Student: The target is a STAS domain-containing protein from Beijerinckiaceae, possibly just one domain of it: MGETQGNTAPSNRAQEPRRARIVELPAALDLKAAAPLVAELLACRGDELLVDASRVERLGGQCLQALMSAAMTWKADELPLAIVDASQDFIDGLRRFGVALEDLTDRDFTK

The starting binder is a nanobody, numbered sequentially along its chain: EVQLVESGGGLVQAGGSLRLSCVASGIILRDKGQAWYRQPPGNERDWVATIYKEHTIYADSVKGRFTVSRDNAKNTLYLQMNSLEPEDTATYYCWDEYYNIWGQGTLVTVSS

Computed backbone of the complex, before any changes:
Amino acid sequence: MGETQGNTAPSNRAQEPRRARIVELPAALDLKAAAPLVAELLACRGDELLVDASRVERLGGQCLQALMSAAMTWKADELPLAIVDASQDFIDGLRRFGVALEDLTDRDFTK
Amino acid sequence: EVQLVESGGGLVQAGGSLRLSCVASGIILRDKGQAWYRQPPGNERDWVATIYKEHTIYADSVKGRFTVSRDNAKNTLYLQMNSLEPEDTATYYCWDEYYNIWGQGTLVTVSS
Repeated sequence: MGETQGNTAPSNRAQEPRRARIVELPAALDLKAAAPLVAELLACRGDELLVDASRVERLGGQCLQALMSAAMTWKADELPLAIVDASQDFIDGLRRFGVALEDLTDRDFTK
Repeated sequence: EVQLVESGGGLVQAGGSLRLSCVASGIILRDKGQAWYRQPPGNERDWVATIYKEHTIYADSVKGRFTVSRDNAKNTLYLQMNSLEPEDTATYYCWDEYYNIWGQGTLVTVSS
């Protein structure tokens, strides 16, 4: 019974089912946050993704690049990615870079 | 003990409706992410729908037909399934993202 856990199973096709992932963005999406953000997004690749931007107070260019790259990647994978609860600071950050929230999120996915 | 328990599955004719429930104990569902998955006979488990806070997200195959919801006072997740098709036949599982736990599943069979 206890030997059926997916995390200890041999590398086979029935390892762990795909599951929707939820990533909560930190308040500071600055230069220091860029590498951890990329790593976290890559760890979610292959799964449906919901990104909570409610805590964001600062949005830097490298973190925005990571999010834009993720949006393109999920679209190419034909998997949904949505940004939810975007804080005003996040929205203002996007505006400063000339990016619309719609460029990052699938409207049909979040309806 | 922490667990999720699905119920409400059964046999239904194509075009019919069912409402699945997933009762959580030992954890609180509010403000966390939950999802429904389904596993058709002999196939891999597929994502169906996710709810996070008040946001809902659906697989294309069920959009417009299924509705996920949560009653925080009852600590219960729901999946309302309308306009059911034989291809919806599967064991349906609920899942909590924060604790990464699964329910035991409830079988839905849609007959033509």

Where do they meet?

Tutor: The site spans the target's strand residues A20, I22, L50 and V84, its acidic E24, E48, D52 and D85, and loops carrying P17 to R19 and F109. The nanobody's CDR2 supplies Y52, K53, H55 and I57, while framework Y37 and W47 and CDR3 W95 and E97 also make contact. All structures and effects here come from computation, not from experiment. Each mutant is compared with the parent, meaning the best design so far.

Student: What does I57L do in the nanobody's CDR2?

Tutor: It scores level with the parent, so it isn't kept. Isoleucine lies against the target's L50 and F109, whereas leucine meets P80 and F109, and the binder's W47 loses touch with F109. These two hydrophobic isomers seem to trade one contact for another.

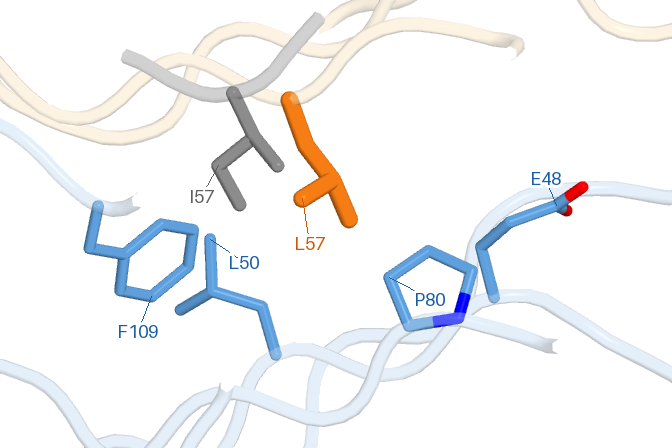
The binder's I57L near target L50, P80 and F109, with the old side chain gray, the new one orange and target residues blue. Only one of the repeated predictions is pictured each time, with dashes for its possible hydrogen bonds; some don't hold up in repeat predictions, and the text doesn't count them.

Student: What about T50E, Y52G, H55F and I57L together, all in CDR2?

Tutor: The predicted effect is negative, and the mutant has no reliable binding pose. In the parent, Y52 covers the target's I22, L50 and V84 and hydrogen-bonds to E24 and D52. Glycine can do none of that, phenylalanine cannot replace H55's hydrogen bond to target D85, and glutamate puts a charge where T50 meets target A20. Any of these could contribute.

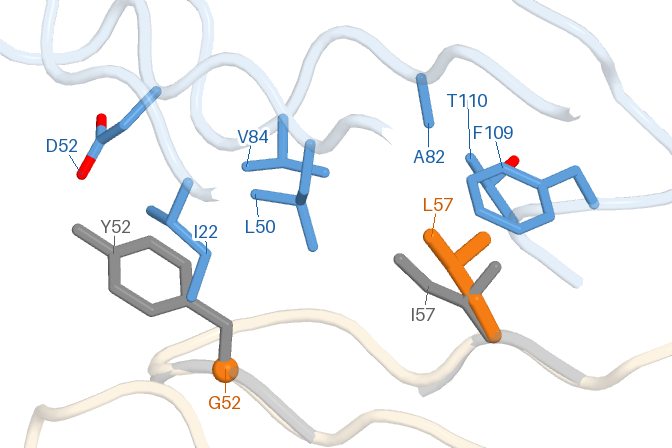
Y52G and I57L overlaid on the parent's pose, near target I22, L50, D52 and F109.

Student: And E54R, in the same loop?

Tutor: Predicted affinity is essentially unchanged, and the parent stays. Glutamate has no steady partner, while arginine forms a salt bridge with the target's D85. However, the pose shifts and the binder's W47 leaves target F109, which may offset the new charge pair.

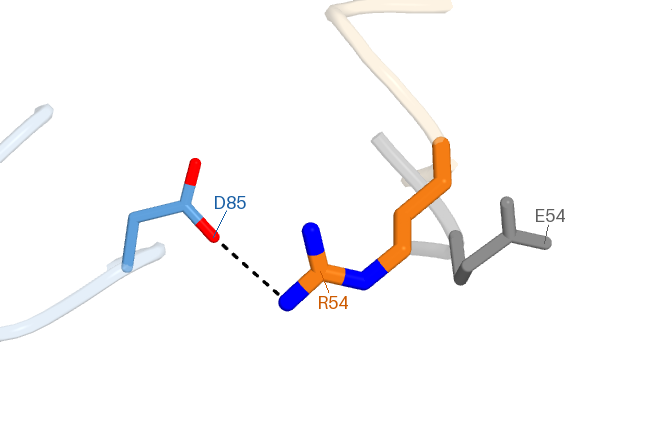
E54R beside target D85.

Student: Suppose we combine H55Y, T56I and I57L in CDR2 with E97L in CDR3.

Tutor: That is expected to enhance affinity, and it becomes the parent. Y55 keeps histidine's contacts with the target's V84 and D85, including the hydrogen bond, and also reaches F109. I56 forms a backbone-to-backbone hydrogen bond with target T110, L57 exchanges L50 for P80, and L97 touches A20 as well as I22. The pose moves, costing the W47 contact with F109 and Y52's bond to E24. Wider hydrophobic coverage and one fewer acid near an acidic site may help, but no single mutation can take the credit.

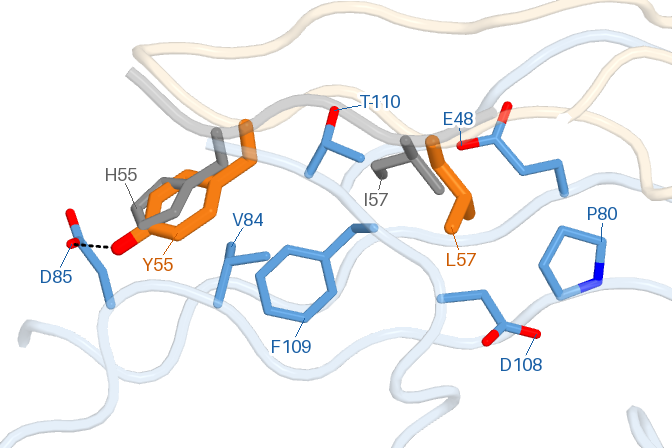
H55Y and I57L near target P80, V84, D85 and F109.

Student: How does A35R in CDR1 fare alongside Y52K, Y55H and I56L?

Tutor: It scores far below the parent, with no dependable pose. Lysine might look suited to the target's D52, but it gives up the ring that covers I22, L50 and V84. Histidine undoes the tyrosine that reaches F109, and arginine is much bulkier than A35. Their separate effects are unresolved.

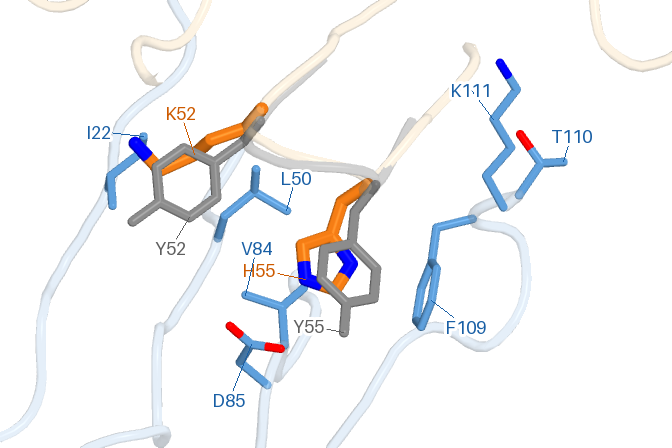
Y52K and Y55H placed on the parent's pose, near target I22, L50, V84 and D85.

Student: What if the only mutation is A35L?

Tutor: Predicted affinity drops sharply, and again no convincing complex emerges. The binder's A35 has no steady target contact, so lost contacts don't explain this. Perhaps a larger side chain crowds its neighbors, which would also fit the arginine mutant.

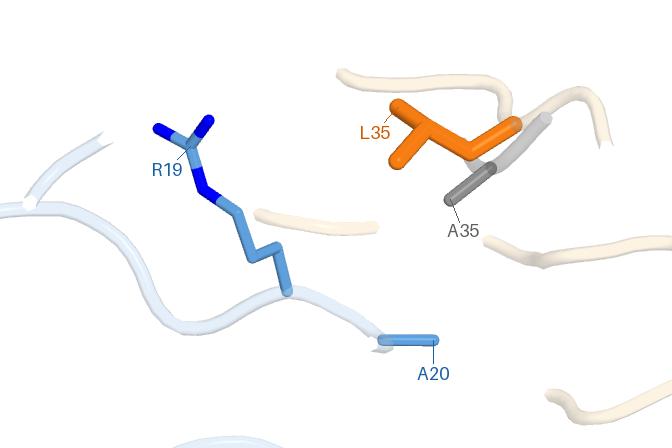
A35L near target R19 and A20.

Student: What does E54R do on the current parent?

Tutor: Here the predicted effect is positive, and the mutation is carried forward. In this parent, E54 sits close to the target's D85, acid against acid. Arginine only grazes D85, so relief of repulsion is a likelier reason than a strong new bond. The pose also adjusts: the binder's W47 gains target R19 and A20, Y52 recovers its bond to E24, and Y37 lets go of R18 and R19. A mutation's value can depend on its background.

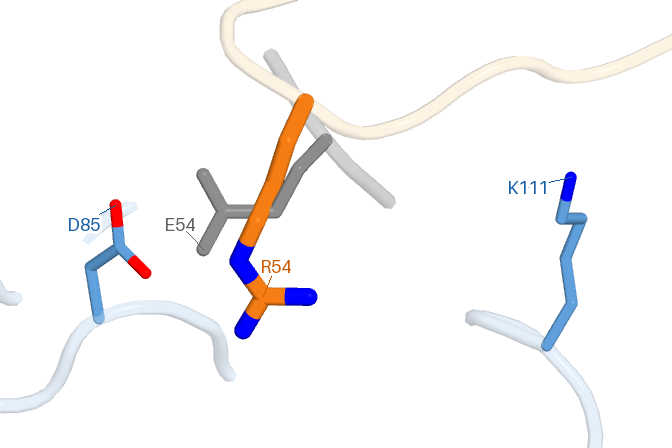
E54R with target D85 and K111.

Student: And returning to isoleucine with L57I?

Tutor: That scores below the parent. Leucine now rests against the target's A20, L50 and F109. Isoleucine keeps the last two but swaps A20 for P80. In the shifted pose, the binder's Y55 loses L50, although it gains a bond to the D85 backbone and W47 gains E48. The isomers tie in the starting design, so any preference for leucine's shape seems to depend on the surroundings.

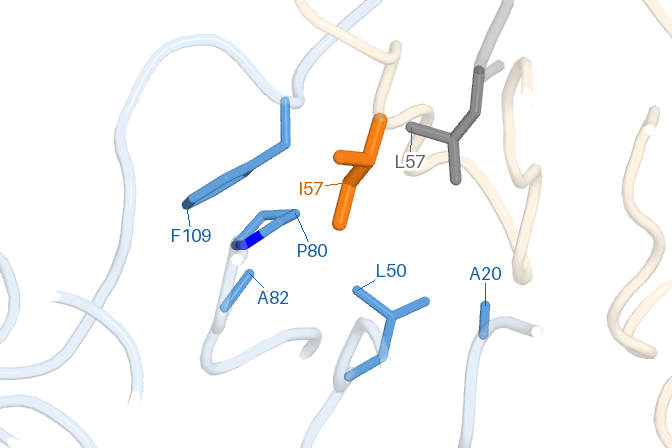
L57I among target A20, L50, P80 and F109.

Student: What happens with R54P, I56L and L57R, plus N100S in CDR3?

Tutor: They are expected to reduce affinity greatly, leaving no trustworthy pose. Arginine at 57 brings a charge to the hydrophobic patch around the target's L50 and F109, and proline at 54 could distort CDR2. I56 and N100 have no steady target contacts in this parent. The first two explanations are plausible, but neither is isolated.

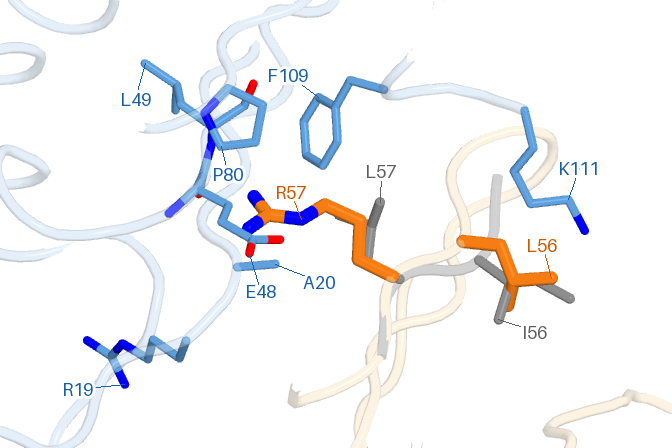
L57R and I56L superimposed on the parent's pose, near target A20, E48, P80 and F109.

Student: What about K53W alone, in CDR2?

Tutor: The predicted effect is strongly negative, and the binding pose becomes uncertain. K53 forms salt bridges with the target's D52 and D85 and hydrogen-bonds to S54. A bulky, neutral indole cannot pair with those acids and probably fits poorly between them.

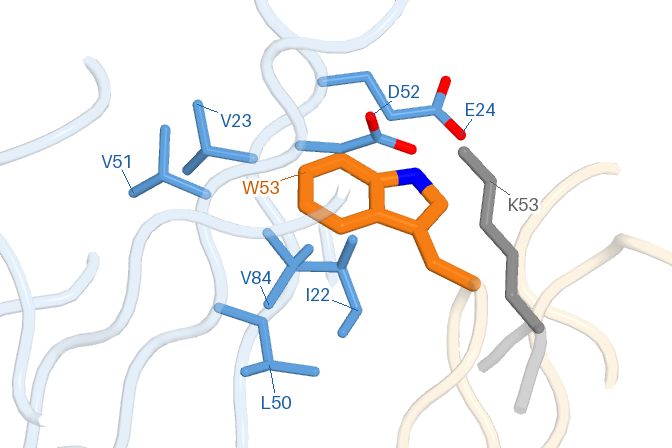
K53W laid over the parent's pose, near target I22, E24, L50 and D52.

Student: Back in CDR3, what does L97R do?

Tutor: It scores far above the parent and replaces it. Leucine simply touches the target's I22. Arginine retains that contact, hydrogen-bonds to the I22 backbone and forms a salt bridge with E24. As the pose shifts, the binder's K32 in CDR1 also pairs with E24, W47 meets E48, and binder D60 is no longer close to that like-charged E48. Y52's bond to E24 and Y55's contact with L50 are lost. Arginine seems to suit this spot because its long stem serves the hydrophobic residue while its tip serves the acid.

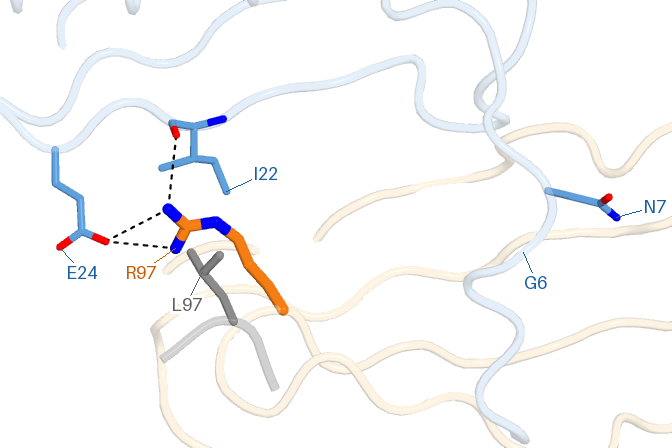
L97R beside target I22 and E24.

Student: And if we reverse the charge with R97E?

Tutor: A large reduction in affinity is expected. Glutamate still touches the target's I22, but the backbone hydrogen bond disappears, as do the salt bridges to E24 from both position 97 and K32. An acid here may also repel E24.

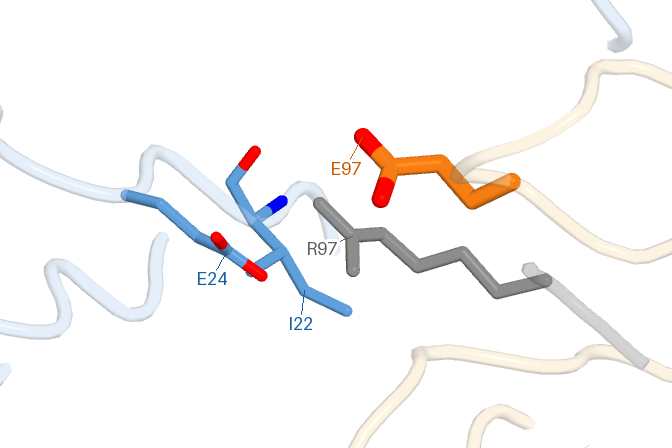
R97E with target I22 and E24.

Student: How about a small polar residue in CDR2, with K53N?

Tutor: This mutant falls far below the parent in the predictions. Asparagine hydrogen-bonds to the target's D85, but lacks lysine's salt bridges to D52 and D85 and its bond to S54. The binder's W47 also slips off E48. Taken with tryptophan, this suggests that position 53 needs positive charge and reach, and that polarity alone is insufficient.

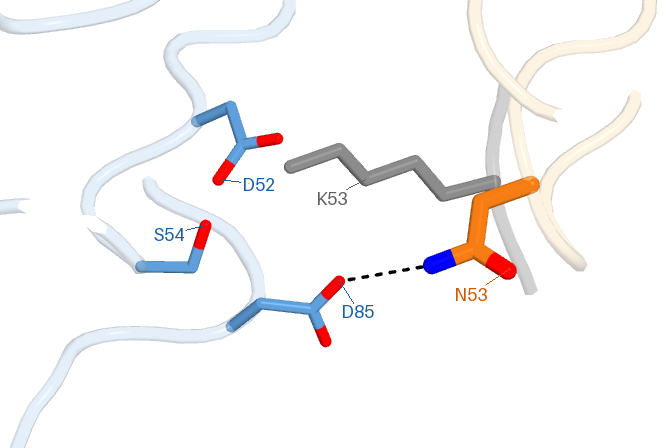
K53N near target D52, S54 and D85.

Student: What of R54N, I56N and Y58T in CDR2, together with W95Q in CDR3?

Tutor: Their predicted effect is heavily negative, with no credible pose. In this parent, R54 forms a salt bridge with the target's D85, which asparagine cannot make. Y58 only brushes target E48, and I56 and W95 have no steady target contacts. Those residues might support the nanobody's own shape, but the contacts can't apportion the loss.

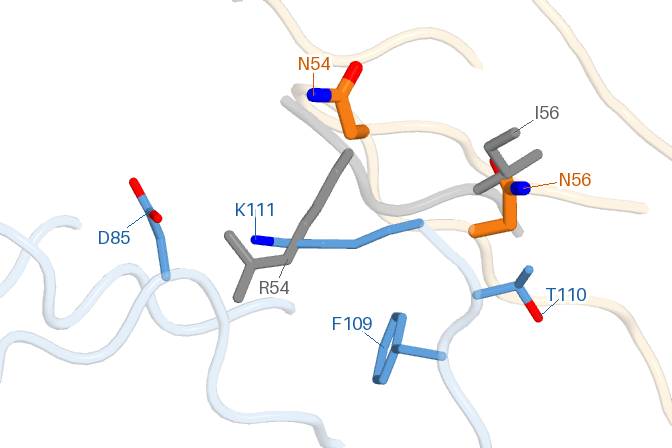
R54N and I56N near target D85, F109, T110 and K111.

Student: Does it matter if we remove just a hydroxyl, with Y52F?

Tutor: Yes, that is expected to reduce affinity. The ring still lies against the target's I22, L50 and D52, but the hydrogen bond to D52 is gone and the pose shifts. Because the ring contacts survive, the hydroxyl appears to make its own contribution.

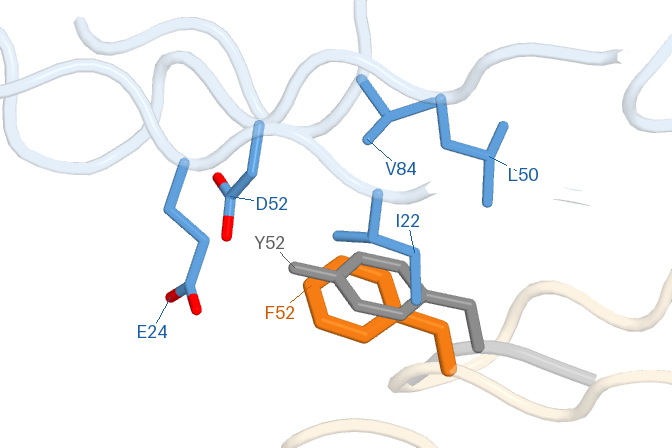
Y52F among target I22, E24, L50 and D52.

Student: What does R97H give?

Tutor: It scores well below the parent, a large loss. Histidine keeps contact with the target's I22, but neither bonds to its backbone nor pairs with E24. The binder's K32 loses E24 too, while Y37 picks up target R19. Histidine is shorter than arginine and mostly uncharged at neutral pH, which probably makes it a poor substitute.

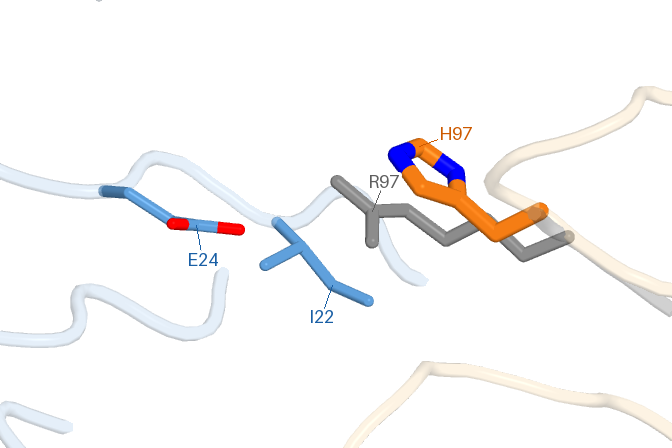
R97H near target I22 and E24.

Student: And L57D in CDR2?

Tutor: Affinity is expected to fall steeply, and no pose can be assigned with confidence. Leucine covers the target's L50 and F109. Aspartate offers little hydrophobic surface, and burying its charge there would be costly. This single mutation supports the idea that the patch needs a nonpolar partner.

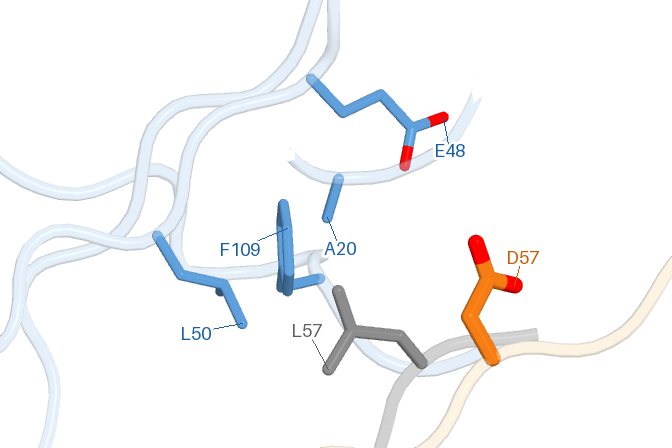
L57D near target A20, E48, L50 and F109.

Student: What about a long, neutral side chain, with R97M?

Tutor: The predicted effect is negative. Methionine maintains contact with the target's I22, but the backbone bond and both salt bridges to E24 vanish. In the altered pose, the binder's Y52 hydrogen-bonds to E24 and Y55 takes over from it against L50, while W47 leaves E48. That rearrangement may explain why the loss is smaller than with glutamate or histidine.

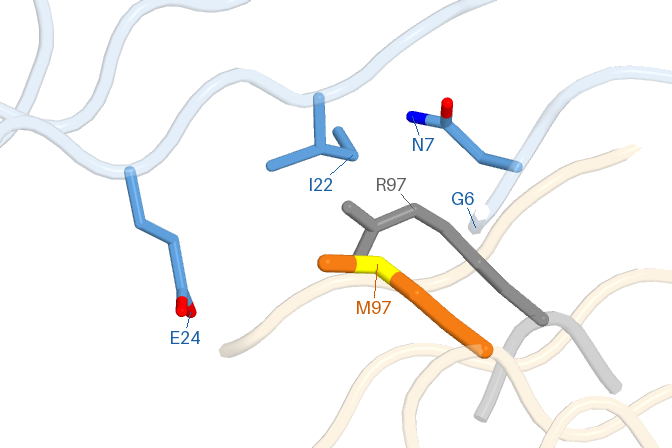
R97M alongside target I22 and E24.

Student: And a branched one, with R97I?

Tutor: That mutant scores far below the parent. Isoleucine makes only glancing contact with the target's I22, has no bond to its backbone, and leaves E24 without either salt bridge. Its short, branched shape apparently provides neither arginine's reach nor its polar interactions.

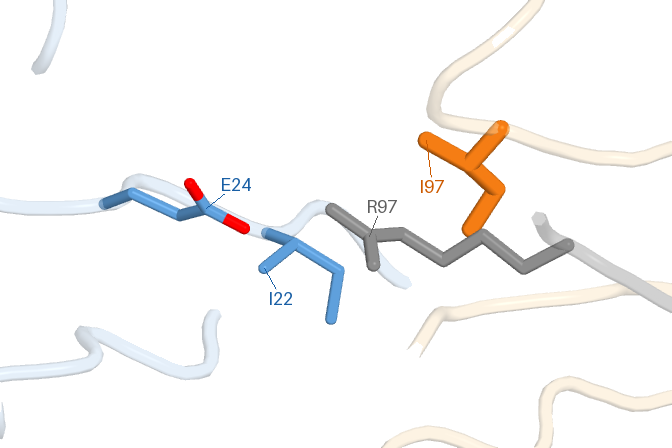
R97I next to target I22 and E24.

Student: Which design comes out best overall?

Tutor: The one carrying E54R, H55Y, T56I, I57L and E97R relative to the start. It scores far above the starting nanobody and has a confidently predicted interface, although whether it really binds is unknown.

Its sequence is: EVQLVESGGGLVQAGGSLRLSCVASGIILRDKGQAWYRQPPGNERDWVATIYKRYILYADSVKGRFTVSRDNAKNTLYLQMNSLEPEDTATYYCWDRYYNIWGQGTLVTVSS

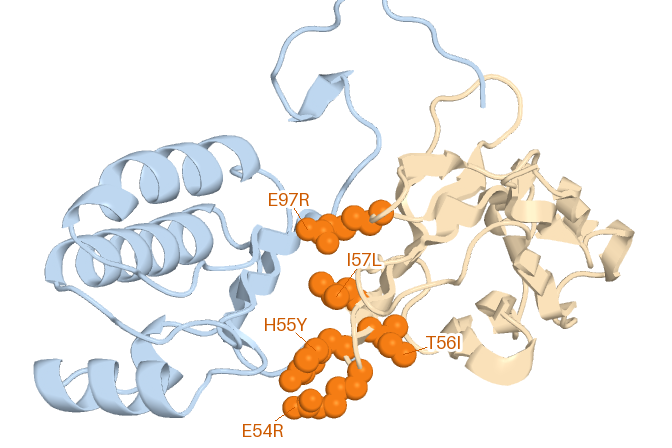
The whole final complex, with the target pale blue, the binder pale orange and the side chains that differ from the start as orange spheres.

Student: So what does this target want from a binder?

Tutor: The predictions favor positive charges facing its acids, with hydrophobic cover in between. The binder's R97 touches target I22, bonds to its backbone and shares E24 with K32. K53 bridges target D52 and D85, and R54 adds a partner for D85, though its benefit depends on the background.

They also favor tyrosine at 52, with its ring on target I22 and L50 and its hydroxyl bonded to D52, and a nonpolar side chain at 57, here preferably leucine, against L50 and F109. Y55 meets target V84 and D85, and framework W47 meets R19, A20 and E48, but neither is tested alone.

The changes they disfavor are neutral or acidic replacements for R97, loss of the charge at 53 or the hydroxyl at 52, a charged residue at 57, and extra bulk at 35, even though that alanine makes no steady contact with the target.